Scientist: The target is the AbiEi antitoxin C-terminal domain-containing protein from an unclassified Leucobacter.
Target sequence: MYPTPTFKTRKSVPPRIADWPIAQQYAERLRGTVVACGPGFRLASWPDVPATRITALSRWLISPRYIAVHMTAAWIWGACYQPGEPTVLTRGGRISSGRERSGATYRIGRIAESEIHTLAGFSVSTPLRTAYDLLRTQGRFDTRERAAVRLLAFGRLEELRARASRCSPSEGKLIRTRLEALYGAARPLP
Starting minibinder: MSKLLKFIKWFLRSFKFSLRMIKERSEESGSDSEEAKDALEDILEEFKESYEKYKKSGYSEKFLEQ

Here is the predicted structure of the unmutated complex.
Amino acid sequence: MYPTPTFKTRKSVPPRIADWPIAQQYAERLRGTVVACGPGFRLASWPDVPATRITALSRWLISPRYIAVHMTAAWIWGACYQPGEPTVLTRGGRISSGRERSGATYRIGRIAESEIHTLAGFSVSTPLRTAYDLLRTQGRFDTRERAAVRLLAFGRLEELRARASRCSPSEGKLIRTRLEALYGAARPLP
Amino acid sequence: MSKLLKFIKWFLRSFKFSLRMIKERSEESGSDSEEAKDALEDILEEFKESYEKYKKSGYSEKFLEQ
Repeated sequence: MYPTPTFKTRKSVPPRIADWPIAQQYAERLRGTVVACGPGFRLASWPDVPATRITALSRWLISPRYIAVHMTAAWIWGACYQPGEPTVLTRGGRISSGRERSGATYRIGRIAESEIHTLAGFSVSTPLRTAYDLLRTQGRFDTRERAAVRLLAFGRLEELRARASRCSPSEGKLIRTRLEALYGAARPLP
Repeated sequence: MSKLLKFIKWFLRSFKFSLRMIKERSEESGSDSEEAKDALEDILEEFKESYEKYKKSGYSEKFLEQ
């Protein structure tokens, strides 16, 4: 007669282990049904895919304004083996203080809607934007970052070069140096 | 299970999605085999460096819990 009510949500999104009672989390970790997933946790039976990875960060991605970026995004996309502490971007507004911020870095900055991807109700920078962010970030650019950029931008070098050409002037030298180290000099246009 | 095999399984699982994307993009565009070699070389170097850290941890299970 009537369709059966759907009182179980379809499992289109991974469960948020961080929302469980603490004792249950520890019990299931001891049983092996909950396992580590970057700085968070996942069900062992759930596939280790981008949607699962970003859901493991739910305690830090508490607002729709928060976007996983940099090496955190690289890890979500499977471009590195571990993310370290999460890096979270917001385009504005207040950044939470206190416990929610513990164990993560929060930054304010600009990112276009076309550079944000939604996974399981959370936001992450696209693979191309993530590669661009790694090229322009001050600090180390060793084996881990090199591998991440190569994976994130695989088969998309011209798109990466186009995105990089729109960098701020202060970022240009670093980006060019890293692109040349990875891919050589750009071909001249006719 | 040997320490090495356990690490290999853990490490490769971490890259599973990106490696699948590489395969798909290669099939769609006939991508440059040199680009794939360069990516593989950088991944292999990362593997070597991280395995050394795993050994220095005393083959700690905590190392593999990330």

Colleague: Every structure and outcome here is computed, with effects judged by how a predicted interface scores and nothing measured in a lab.

Scientist: What does F11Y do in the binder's first helix?

Colleague: It is predicted to be beneficial and becomes the current lead. Either ring rests against target Y81, and binder S50 now hydrogen-bonds to that tyrosine, although binder D38 and D42 lose some packing. The added hydroxyl may subtly adjust the fit around Y81.

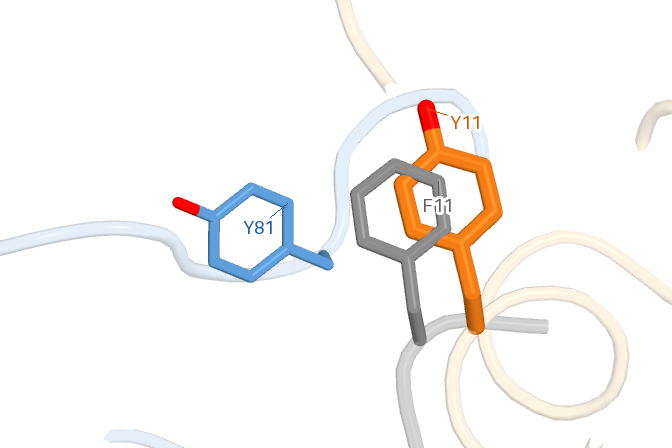
F11Y beside target Y81, with the old side chain gray, the new one orange and target residues blue. Each close-up shows one of several predicted models, with close polar atoms joined by dashes; the description keeps to bonds found in a majority of the models.

Scientist: And adding F17Y/E65D, in the first and third helices?

Colleague: That is predicted to be neutral, so neither is kept. Tyrosine lies against target P50 and W77 as phenylalanine does, and either acid at 65 only grazes target A36.

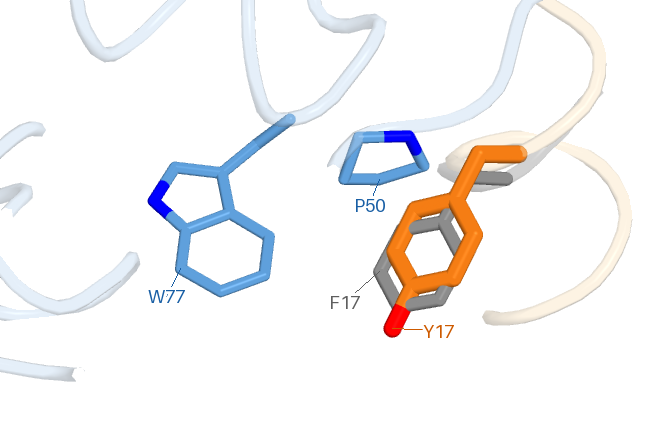
F17Y with target P50 and W77.

Scientist: How about R25E/E46G, in the first and second helices?

Colleague: The candidate scores far below the current lead, and the binder shifts. Glutamate at 25 loses arginine's hydrogen bonds to the backbone of target L152 and F154, while binder E28 loses its salt bridge to target R156. Glycine at 46 gives up packing on target Y81 and R144, barely reaches T143, and may loosen its helix. Either mutation could be responsible.

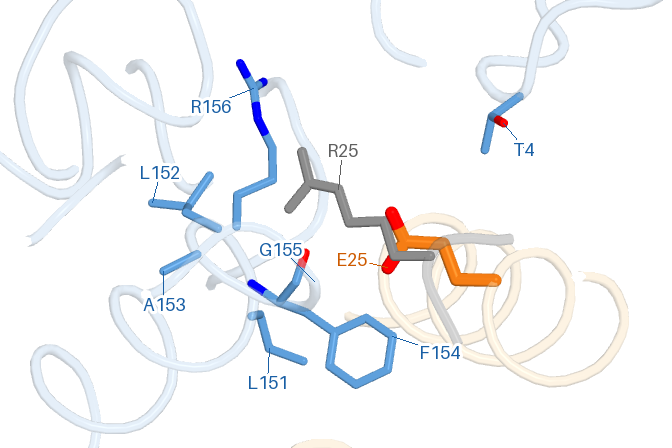
R25E near target L152, F154 and R156.

Scientist: What comes of I43L/E46I in the second helix?

Colleague: It ranks worse. Binder 43 loses its hold on target L151, and 46 keeps only target T143. The binder moves, with its F17 gaining contacts while its R13 and S14 lose their links to target D48 and R53. Side-chain shape may matter here, but the two effects can't be separated.

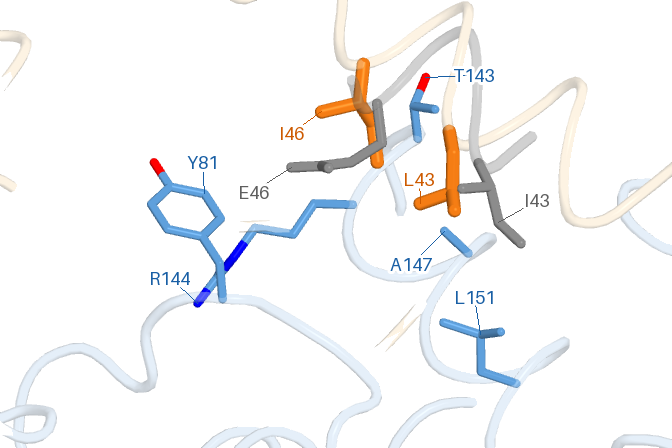
I43L/E46I among target Y81, T143, R144 and L151.

Scientist: And E35T, earlier in that helix?

Colleague: It is predicted to destabilize the complex strongly. Threonine still touches target F154 but lacks glutamate's hydrogen bond to the backbone of target G155. It is probably too short to span that gap.

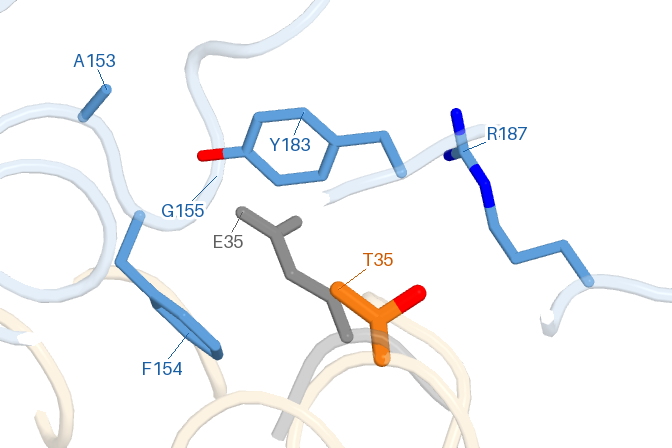
E35T beside target F154 and G155.

Scientist: What about E35M/I43V?

Colleague: That pair is far inferior by the score. Valine at 43 keeps the contact with target L151, whereas methionine at 35 leaves target F154 and G155 for Y183. Methionine has length but no carboxylate to accept a backbone hydrogen bond, a plausible cause, though valine may contribute.

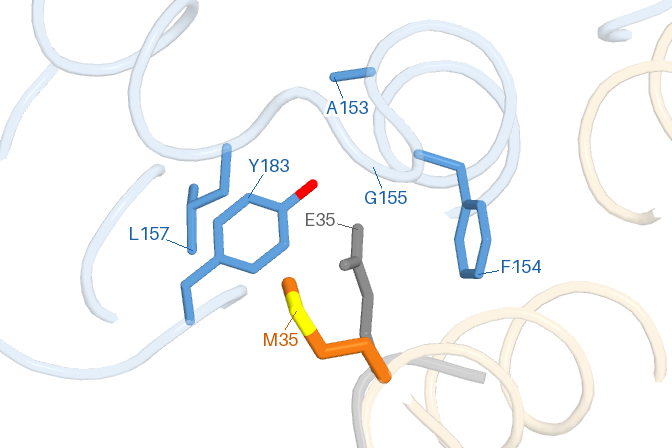
E35M with target F154, G155 and Y183.

Scientist: How does F17G fare?

Colleague: It scores below the current lead. Without the ring, the binder hardly touches target P50 and W77 from this position. Binder S18 gains a backbone hydrogen bond with W77 but stops packing on target G78, and the new bond apparently can't replace the lost aromatic surface.

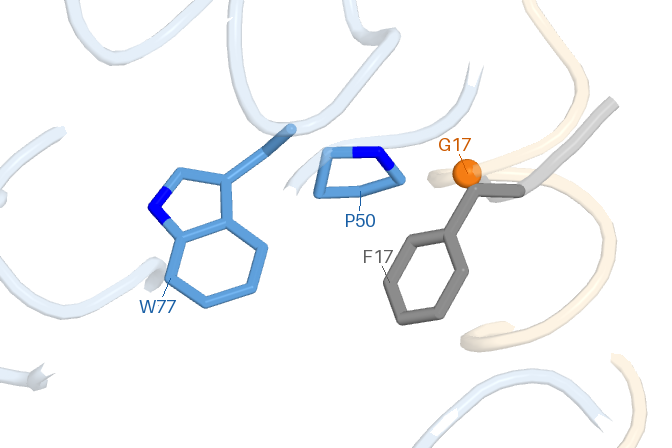
F17G next to target P50 and W77.

Scientist: And R25K/S26A in the first helix?

Colleague: The prediction is strongly deleterious. Lysine keeps the hydrogen bond to target F154's backbone but loses the one to L152. The salt bridges from binder R13 and E28 to target D48 and R156 also disappear. Since binder S26 only brushes F154, I suspect the loss of arginine's branched hydrogen-bonding tip, though neither mutation is isolated.

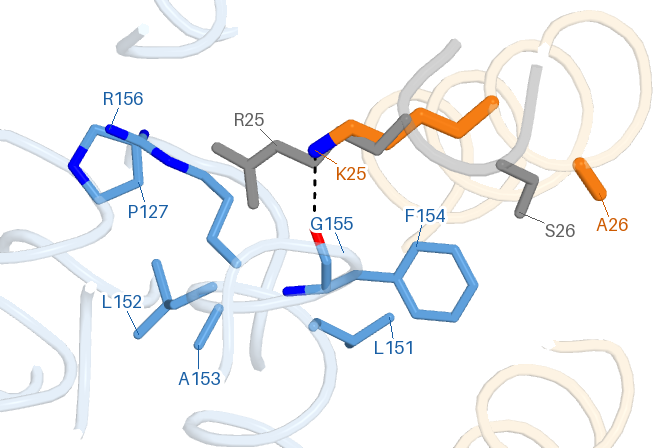
R25K/S26A near target L152, F154 and R156.

Scientist: What happens with E35W?

Colleague: It ranks far worse. The prediction gives no reliable placement, so there are no new contacts to interpret. A bulky indole may be a poor substitute for the glutamate that engages target F154 and G155.

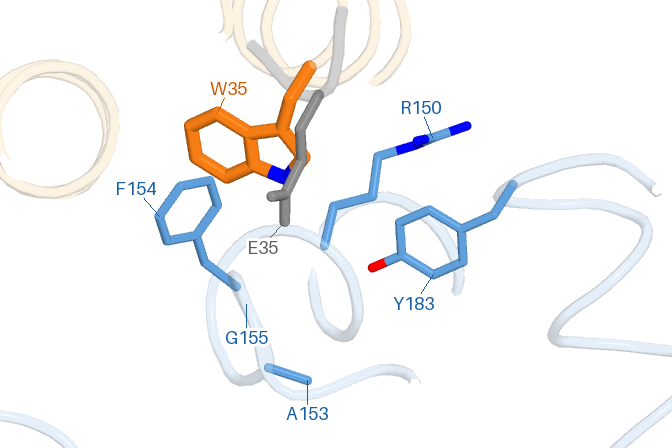
E35W in the region of target F154 and G155.

Scientist: And E45Y in the second helix?

Colleague: It is predicted to be deleterious. Both side chains lie against target T143, and binder A39 and D42 even gain packing on target R150 and A147. The contacts don't explain the drop.

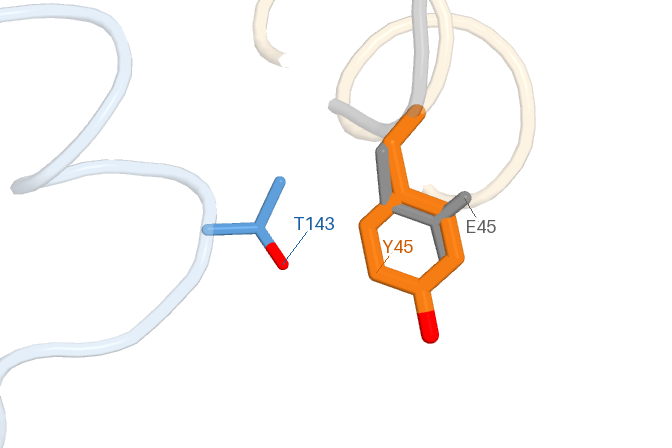
E45Y beside target T143.

Scientist: Where does F17V/R25N land?

Colleague: Far below the current lead. Valine touches target P50 but misses W77, while asparagine hydrogen-bonds to target F154's backbone but not L152's. Binder S14, F15 and S18 lose contacts too, although S29 gains a hydrogen bond to target G155. Both shorter side chains could be costly.

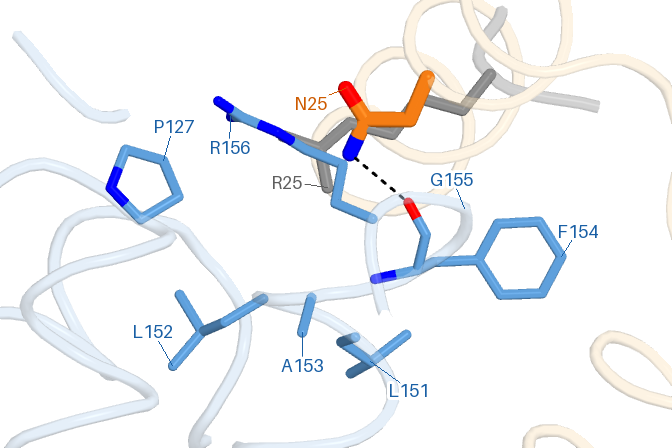
R25N near target L152, F154 and R156.

Scientist: What is the effect of E35Y?

Colleague: It is predicted to destabilize the complex considerably. Tyrosine settles against target L157 and Y183, abandoning F154 and G155, and binder E28's salt bridge to target R156 goes. Like the other replacements here, it suggests that packing can't make up for the G155 hydrogen bond.

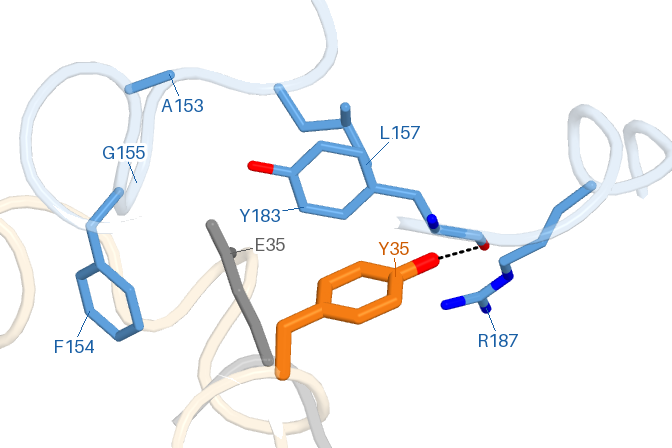
E35Y among target F154, G155, L157 and Y183.

Scientist: And F17L?

Colleague: It is inferior by the score. Leucine contacts target V49 and P50 but not W77, and binder S14, F15 and S18 lose contacts with target R53, Y81 and G78, respectively. Hydrophobicity alone seems insufficient, perhaps because a flat ring is needed to cover both P50 and W77.

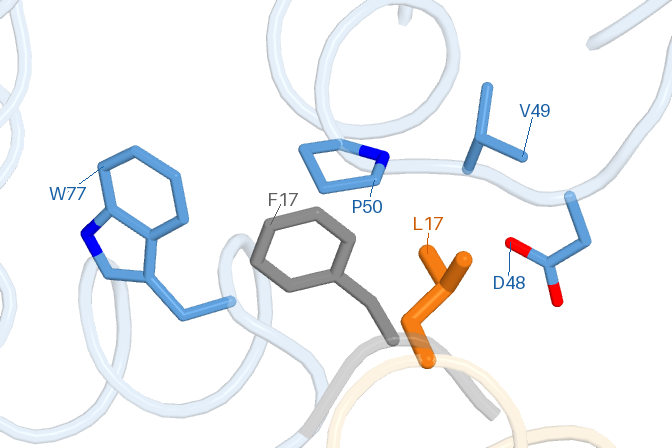
F17L with target V49, P50 and W77.

Scientist: What about F17Y alone?

Colleague: It scores above the current lead and takes its place, carrying F11Y along. The ring still meets target P50 and W77, and no new contact accounts for the gain. The earlier neutral pairing could mean that E65D offsets the benefit, or that the benefit is sensitive to variation between predictions.

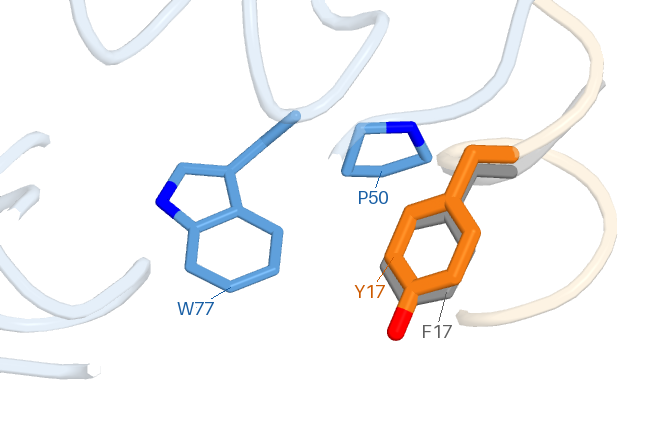
F17Y against target P50 and W77.

Scientist: And S14K/E46L on top of that?

Colleague: The pair is predicted to stabilize the complex, and both are kept. Lysine at 14 adds a salt bridge to target D48 and preserves the Y81 packing and the backbone hydrogen bond to target R53, despite R53's like charge. Leucine at 46 keeps target T143 and R144 but lets go of Y81 and A147. The salt bridge is an attractive explanation, but neither mutation appears alone.

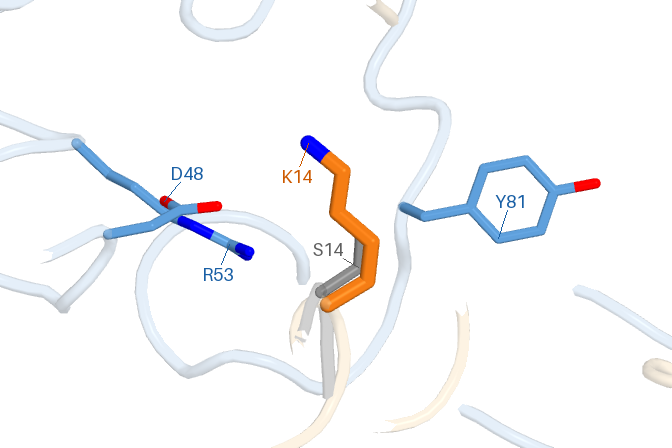
S14K with target D48, R53 and Y81.

Scientist: Which design is best overall?

Colleague: The one carrying F11Y/S14K/F17Y/E46L. It ranks far better than the start, and its predicted interface is confident.
Final sequence: MSKLLKFIKWYLRKFKYSLRMIKERSEESGSDSEEAKDALEDILELFKESYEKYKKSGYSEKFLEQ

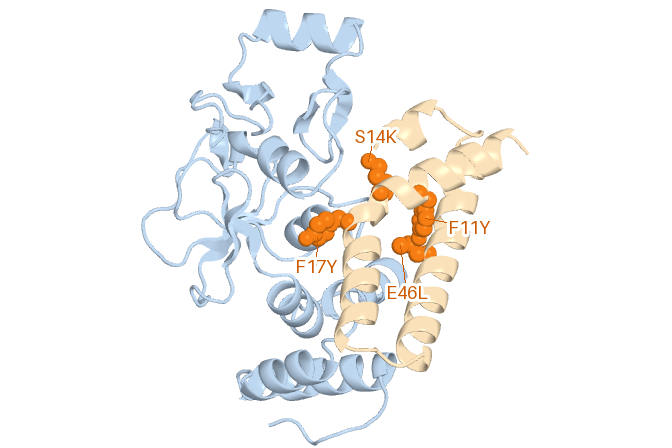
The final complex, with the target pale blue, the binder pale orange and side chains that differ from the start as orange spheres.

Scientist: So what does this target want from a binder?

Colleague: The predictions favor aromatic side chains along the binder's first helix: W10, Y11 and F15 around target Y81, and a ring at 17, preferably tyrosine, over target P50 and W77. They also favor polar groups that reach the target's backbone, most clearly glutamate at 35 for G155. Arginine at 25 appears to serve L152 and F154 similarly, though it only ever changes alongside another residue.

Binder I22 and I43 supply hydrophobic packing on target L151, while binder R13 and K14 pair with target D48, and binder D42 with target R146 and R150. Lysine at 14 and leucine at 46 are supported as a pair. The predictions argue against replacing E35 or R25, putting small or aliphatic residues at 17, and placing tyrosine at 45.